Side chains at a nanobody interface with a sensory transduction regulator

The surface this nanobody covers, on a sensory transduction regulator from Oscillospiraceae, centres on a helix and the loops and strand around it. All structures and effects described here come from computer models of the interface, not from experiments.

Target sequence: MLSSTRQFTDAMDNKGIKYEYKGTTDSGKDVVVLRYTCENISTLTLQFFFDEDCKSVAIRMFDLVKFPESKLPTMLAAINQQNARFRFVKFVIDTNDHTVQAEADVAFRSHDVGDICLEYVSRCINICDDAYPELMKALWG

Starting nanobody: QVQLVESGGGLVQVGGSLRLSCVVSGSIDGINVMGWYRQAPGKRREMVADIYSDGDTDYAGSVKGRFTISRDNAKKTSYLQMNNVKPEDTGVYYCRLLLLPRYWGQGTQVTVSS

Modelled complex:
């Protein structure tokens, strides 16, 4: 387990937050997964990919919305509106499977990896859940 | 055991102002998000404003420029200043605290009348 990953898991243990350590990828990244029940999203899955150098983490929330290919232009406009609304967390479309995902990338400059990651857990939860109704309105409205 | 108590709701005239307060009892750490949500009749609960531990804020588009969220960490209190209120602002306003877990207050009614 990388030192940055350990700082995050220690911080979560101290707060009683449930998570799963998935181990290390072939590229040397540590993977940590959290699940959270939101107000609008029934289960949000957050995946943390800690870089081997312990200086950054990629945070990914896959499969927020699935949409038919015919809705691609509509959903591109919708995620652009949400991206203008929020800082720190950005929405991206996977054009191969027509899903919306959210992404954050965080650099560490000091010893507070755990606190930084916990703050980003809160930002990812809030921003995804606050955007979700607008994305669904665009899809079905 | 964290509890949230809202106050300051009531009747307000269109174009008027109202200030909501939410007091947190219990132990909280510095890593938290305070927020206000509202629910109008027949609608789902929606975000109004969030304020992060570093003071950063987010607002719903419908209230941006009219409402201001603030916090007093010494008093463990968040405030929602509602200015230039409109009929569509009518609803039950809920205080929320995100400590990972999430906590809600019981809600306070705001009614905008002409």
């Amino acid at each position: 387990m990388l030192s940055s990953t350990r700082q995050f898991t220690d911080a979560m243990d101290n707060k009683g937050i449930k998570y799963e350590y998935k181990g290390t990828t072939d590229s040397g990244k540590d993977v940590v997964v959290l699940r959270y029940t939101c107000e609008n999203i029934s289960t949000l899955t957050l995946q943390f990919f800690f870089d081997e150098d312990c200086k950054s983490v990629a945070i990914r929330m896959f499969d927020l919305v699935k949409f038919p290919e015919s809705k691609l232009p509509t959903m591109l406009a919708a995620i652009n509106q949400q991206n203008a609304r929020f800082r720190f967390v950005k929405f991206v479309i996977d054009t191969n499977d027509h899903t919306v995902q959210a992404e954050a990338d965080v650099a560490f400059r000091s010893h507070d990896v755990g606190d930084i990651c916990l703050e980003y857990v809160s930002r990812c939860i809030n921003i995804c859940d606050d955007a979700y109704p607008e994305l669904m309105k665009a899809l079905w409205g | 055991q964290v509890q949230l108590v809202e106050s300051g709701g009531g009747l307000v005239q269109v174009g008027g102002s109202l200030r909501l307060s939410c007091v947190v009892s219990g132990s909280i750490d510095g890593i938290n998000v305070m927020g206000w949500y509202r629910q109008a009749p027949g609608k789902r609960r929606e975000m109004v404003a969030d304020i992060y531990s570093d003071g950063d804020t987010d607002y719903a588009g419908s209230v941006k420029g009219r409402f201001t969220i603030s916090r007093d960490n010494a008093k463990k209190t968040s405030y929602l200043q509602m200015n230039n209120v409109k009929p569509e602002d009518t609803g039950v306003y809920y205080c929320r605290l995100l400590l990972l877990p999430r906590y809600w207050g019981q809600g306070t009614q705001v009614t905008v009348s002409s």

Residues are numbered sequentially along each chain, not by an antibody scheme. Each variant alters the template, the best nanobody so far, and is compared with it.

Q: What does V33I, in CDR1, do?

A: It is expected to enhance affinity, and the variant becomes the template. Val33 only grazes Ser122 and Asn126 on the target's helix, whereas isoleucine rests against both. Its extra carbon probably fills a small gap.

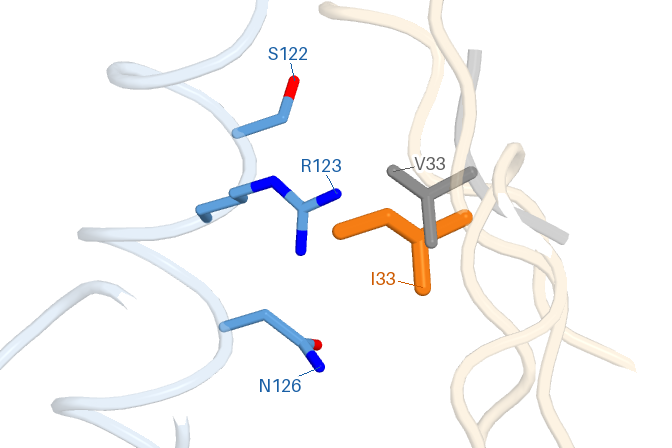
V33I near target Ser122, Arg123 and Asn126, with the old side chain gray, the new one orange and target residues blue. Here and below, any dashes link polar atoms that lie close in one sampled model; a bond that most other predictions lack is treated as absent in the text.

Q: How does L100I, in CDR3, fare?

A: Predicted affinity decreases, so the template stays. Both side chains touch the target's hydrophobic Ile17 and Val121. Binder Leu98 gains contact with target Asn126, but the backbone of binder Leu99 loses its hydrogen bond to target Lys15. Branching nearer the backbone may shift this loop unfavorably.

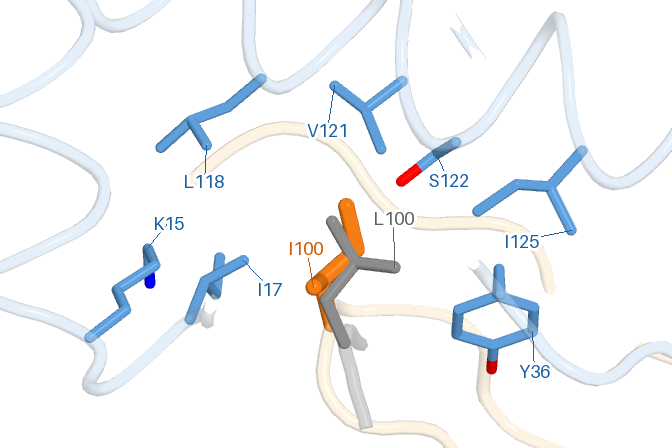
L100I with target Lys15, Ile17, Tyr36 and Val121.

Q: What if L100I comes with P101T and R102P, all in CDR3?

A: The combination is predicted to boost binding and is carried forward. Ile100 now also reaches the target's Tyr36 and Leu118, and its backbone hydrogen-bonds to target Ser122. Thr101 and Pro102 make no lasting contact, and binder Arg45 takes over the salt bridge from Arg102 to target Glu39. Since L100I alone is expected to hurt, its new neighbors probably reshape the loop, though their separate roles are unknown.

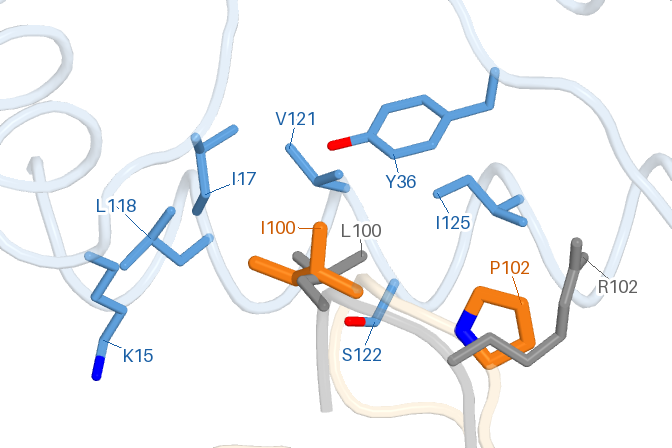
L100I and R102P with target Ile17, Tyr36, Leu118, Val121 and Ser122.

Q: What follows from L98Y, in CDR3?

A: This variant is expected to be a much weaker binder and is dropped. Leu98 lies against the target's Ile125 and Asn126; with tyrosine, no reliable binding arrangement emerges. A large, rigid ring probably cannot fit so close to the helix.

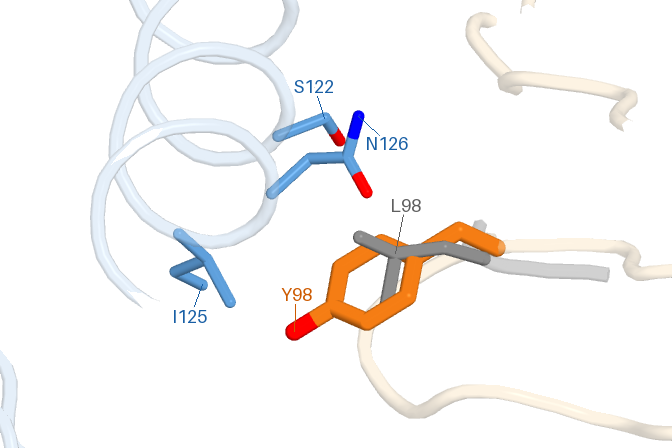
L98Y beside target Ser122, Ile125 and Asn126.

Q: What is the effect of I33L, in CDR1?

A: Predicted affinity decreases sharply, and Ile33 stays. The modelled complex becomes too uncertain to show what replaces its contacts with the target's Ser122 and Asn126. Leucine is the same size but branches farther out, which suggests that shape matters here.

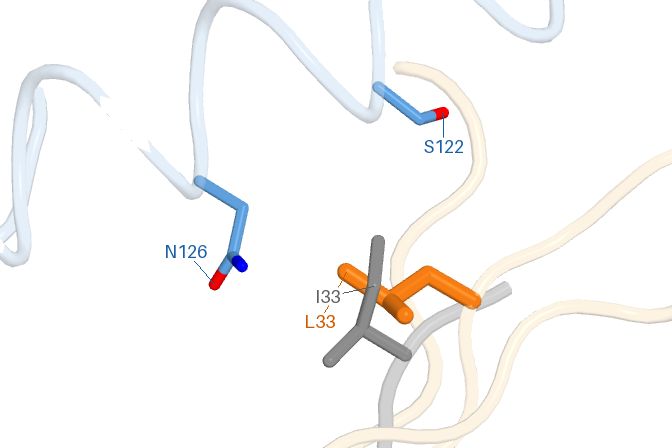
I33L beside target Ser122 and Asn126.

Q: What does G55D, in CDR2, do?

A: Predicted affinity is essentially unchanged, and the template keeps glycine. Neither residue makes a persistent contact with the target, so the added charge has no evident partner.

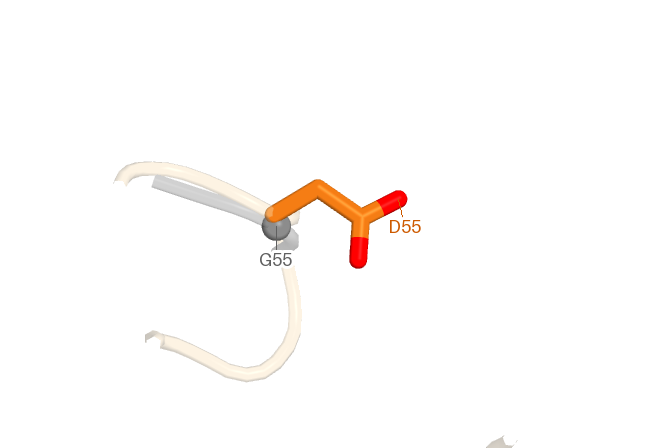
G55D, with no target residue near enough to draw.

Q: How does I33V, in CDR1, fare on this template?

A: It is expected to reduce affinity, so isoleucine remains. Valine still touches the target's Asn126 but loses hold of target Ser122. This mirrors the first variant and supports the idea that isoleucine fills a gap.

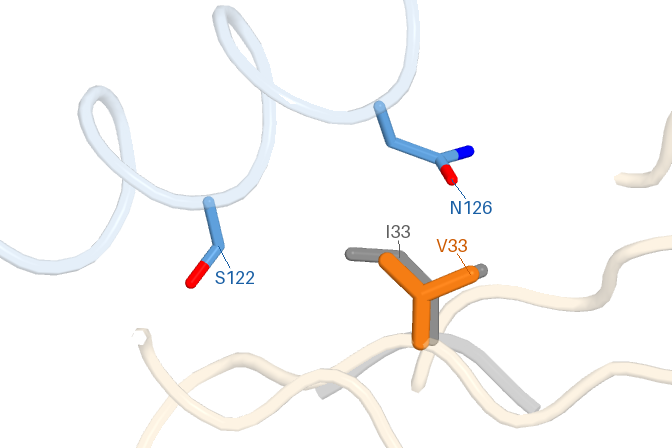
I33V next to target Ser122 and Asn126.

Q: What comes of G30S in CDR1, D56Y in CDR2 and I100V in CDR3 together?

A: Predicted affinity increases, making this the new template. Position 30 stays clear of the target. Asp56 formed a salt bridge with target Arg87; Tyr56 instead lies against that arginine, as aromatic rings often do, and hydrogen-bonds to the backbone of target Arg85. Val100 keeps isoleucine's contacts except the one with target Tyr36. No single change can be given the credit.

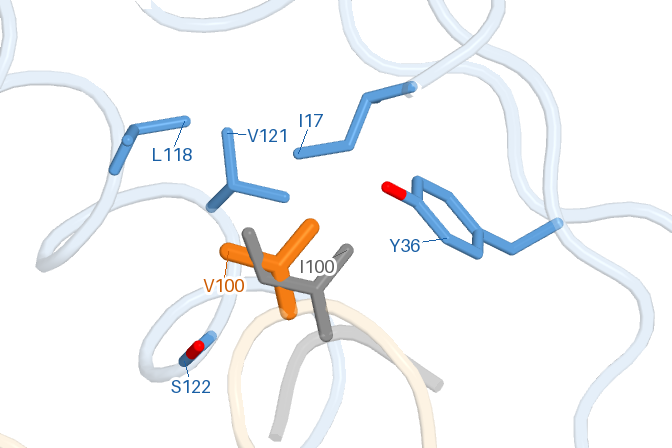
I100V among target Ile17, Tyr36, Leu118, Val121 and Ser122.

Q: What about I31L in CDR1, Y56D in CDR2 and V100L in CDR3?

A: The set is predicted to diminish binding greatly and is discarded. No dependable complex is modelled. In the template, Ile31 touches target Glu119, Tyr56 engages target Arg85 and Arg87, and Val100 sits in the hydrophobic patch. Asp56 and Leu100 both appear in earlier templates, so the cause could be Leu31 or the combination.

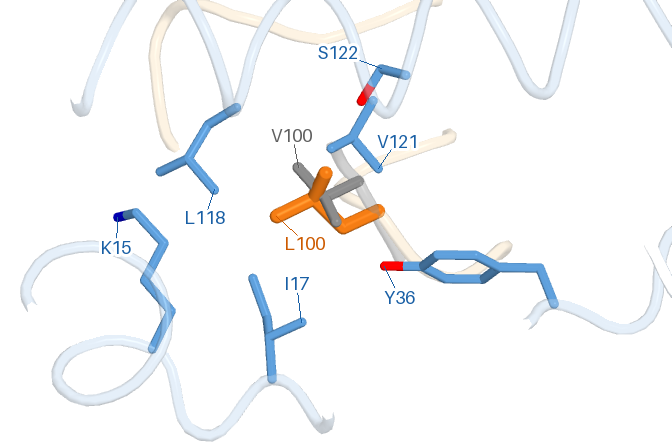
V100L among target Ile17, Tyr36, Leu118 and Val121.

Q: What does G55D, in CDR2, do on the present template?

A: Here it is expected to help, and it is kept. Asp55 still does not engage the target, but binder Tyr52 gains contact with target Ile127 and binder Ser53 hydrogen-bonds to target Arg123, while binder Asp58 leaves target Phe86. Replacing flexible glycine may settle the loop. The earlier neutral result suggests this depends on context, perhaps on neighboring Tyr56.

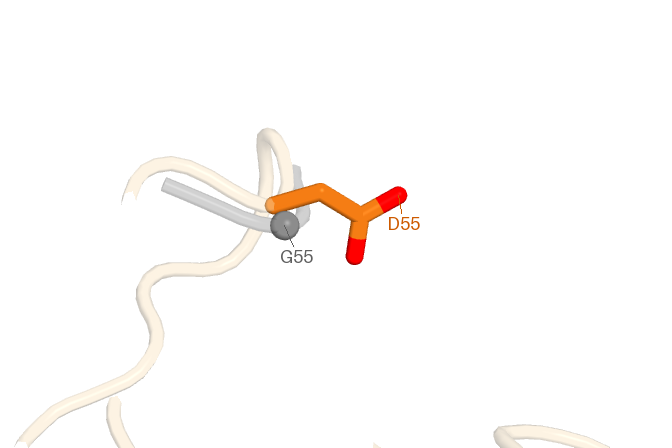
G55D, with no target residue within drawing range.

Q: What happens with D54M, in CDR2?

A: It is expected to hurt badly, so Asp54 stays. The aspartate forms a salt bridge with the target's Arg87, which uncharged methionine cannot do. The variant's placement on the target is unreliable, but losing that charge pair is a plausible cause.

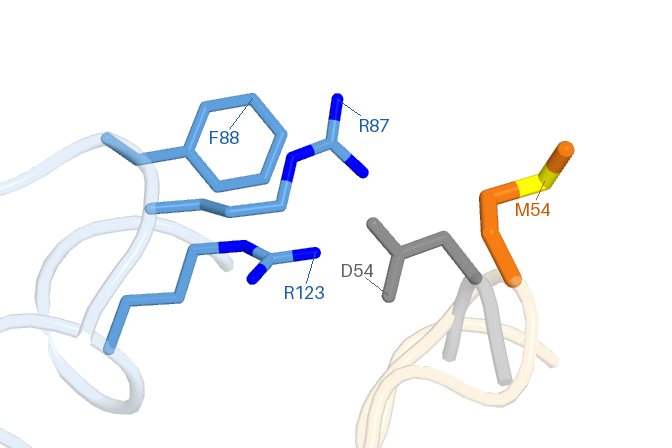
D54M, overlaid on the template's pose, near target Arg87, Phe88 and Arg123.

Q: How does N32S, in CDR1, fare?

A: Predicted binding holds about level, and the change is not adopted. Asn32 only brushes the target's Glu119 and Ser122, so the shorter serine probably gives up little by losing touch.

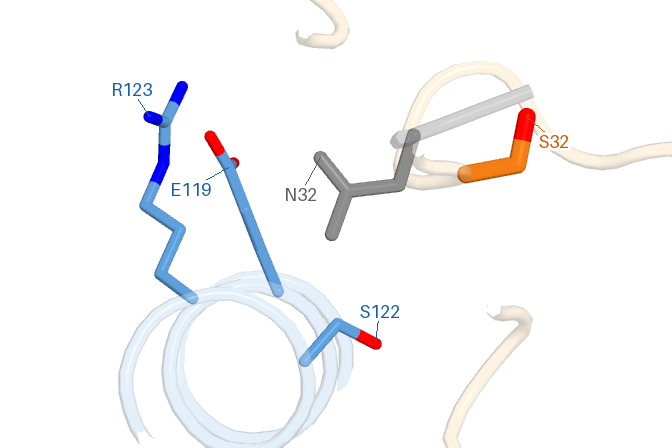
N32S near target Glu119, Ser122 and Arg123.

Q: What is the effect of R96E, in CDR3?

A: It is expected to reduce affinity severely, and Arg96 is retained. Arginine hydrogen-bonds to the target's Asn126, whereas the variant yields no trustworthy complex. Glutamate is shorter and cannot donate that bond, and its charge may be repelled by target Asp130, a helical turn away.

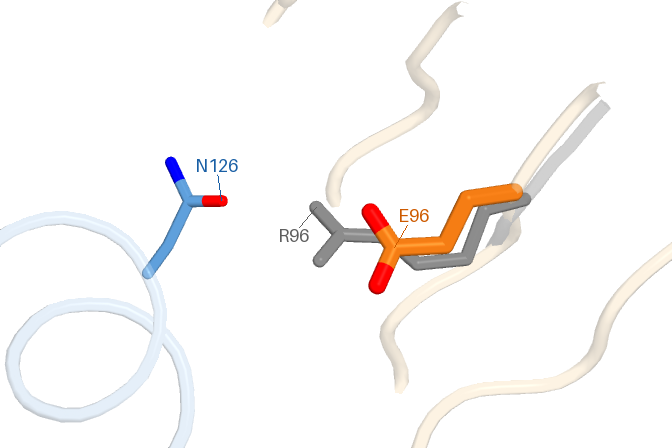
R96E beside target Asn126.

Q: What does L99Y, in CDR3, do?

A: Predicted affinity hardly moves, so the template stands. Leucine only skims target Ser122, while tyrosine reaches target Lys15 and Leu118. However, binder Asp29 loses its salt bridge to that lysine, and binder Ser53 its bond to target Arg123. The gains and losses seem to cancel.

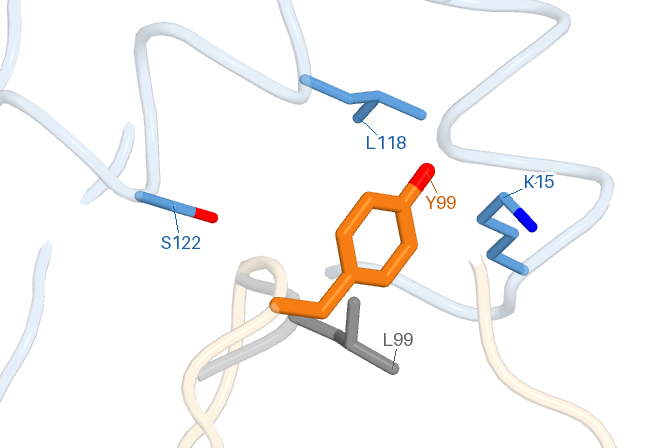
L99Y with target Lys15, Leu118 and Ser122.

Q: What follows from Y59H, in CDR2?

A: Little difference in binding is expected, and tyrosine is kept. Tyr59 has only a glancing contact with the target's Arg85 and histidine has no regular one, consistent with a position at the interface's rim.

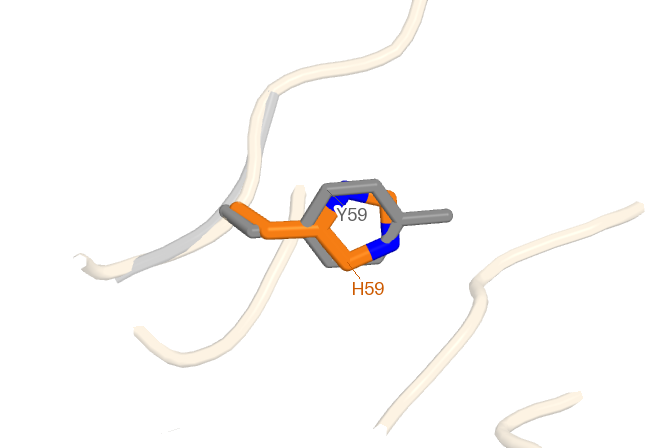
Y59H, with no target residue close enough to show.

Q: What comes of I33V in CDR1, Y52L in CDR2 and R96S in CDR3 together?

A: The variant is expected to be a far weaker binder and is set aside. Its binding arrangement is unresolved. All three template residues meet the target's Asn126, with Tyr52 and Arg96 hydrogen-bonding to it, and Tyr52 also touches target Ile127. Leucine lacks the hydroxyl, and serine is probably too short. I33V is already predicted to hurt alone, but the loss cannot be apportioned.

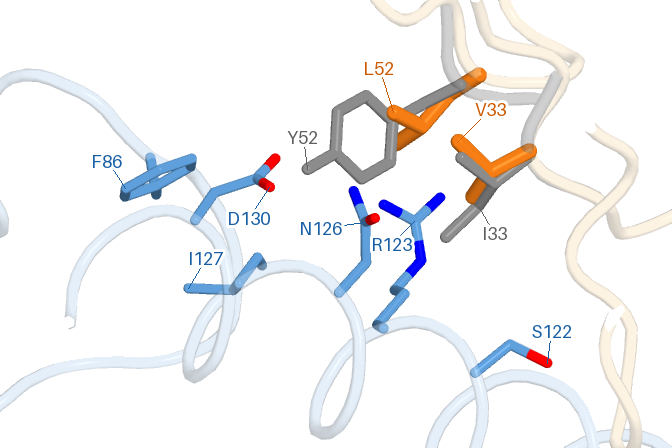
Y52L and I33V, overlaid on the template's pose, near target Ser122, Asn126 and Ile127.

The best design overall is the template formed when G55D is adopted. It differs from the start by G30S, V33I, G55D, D56Y, L100V, P101T and R102P, and is expected to be a much stronger binder, with a confidently modelled interface.

Final nanobody: QVQLVESGGGLVQVGGSLRLSCVVSGSIDSINIMGWYRQAPGKRREMVADIYSDDYTDYAGSVKGRFTISRDNAKKTSYLQMNNVKPEDTGVYYCRLLLVTPYWGQGTQVTVSS

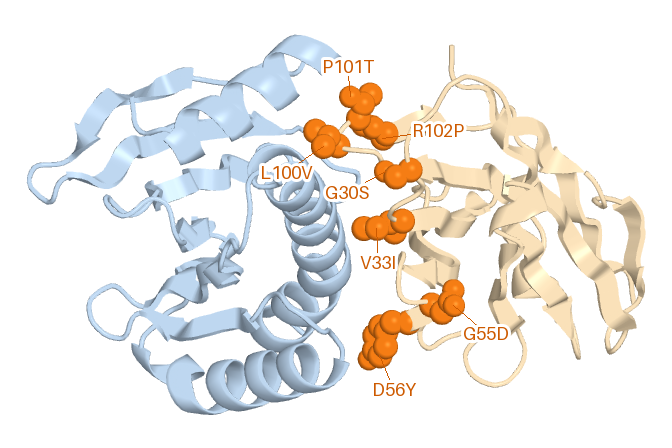
The final complex, with the target pale blue, the binder pale orange and side chains that differ from the start as orange spheres.

The predictions favor a close fit around the target's Ser122 and Asn126. On the binder, that means isoleucine at 33 rather than valine or leucine, leucine rather than tyrosine at 98, and hydrogen-bonding Tyr52 and Arg96. The target's patch of Ile17, Tyr36, Leu118 and Val121 takes a hydrophobic side chain at binder position 100, with valine or isoleucine suiting the loop that carries Thr101 and Pro102. Target Arg87 is met by the binder's acidic Asp54 and aromatic Tyr56, with Asp55 apparently supporting their loop. Binder positions 32, 59 and 99 tolerate the changes tried. The predictions argue against removing the charge at 54, reversing it at 96, or weakening several contacts with target Asn126 at once.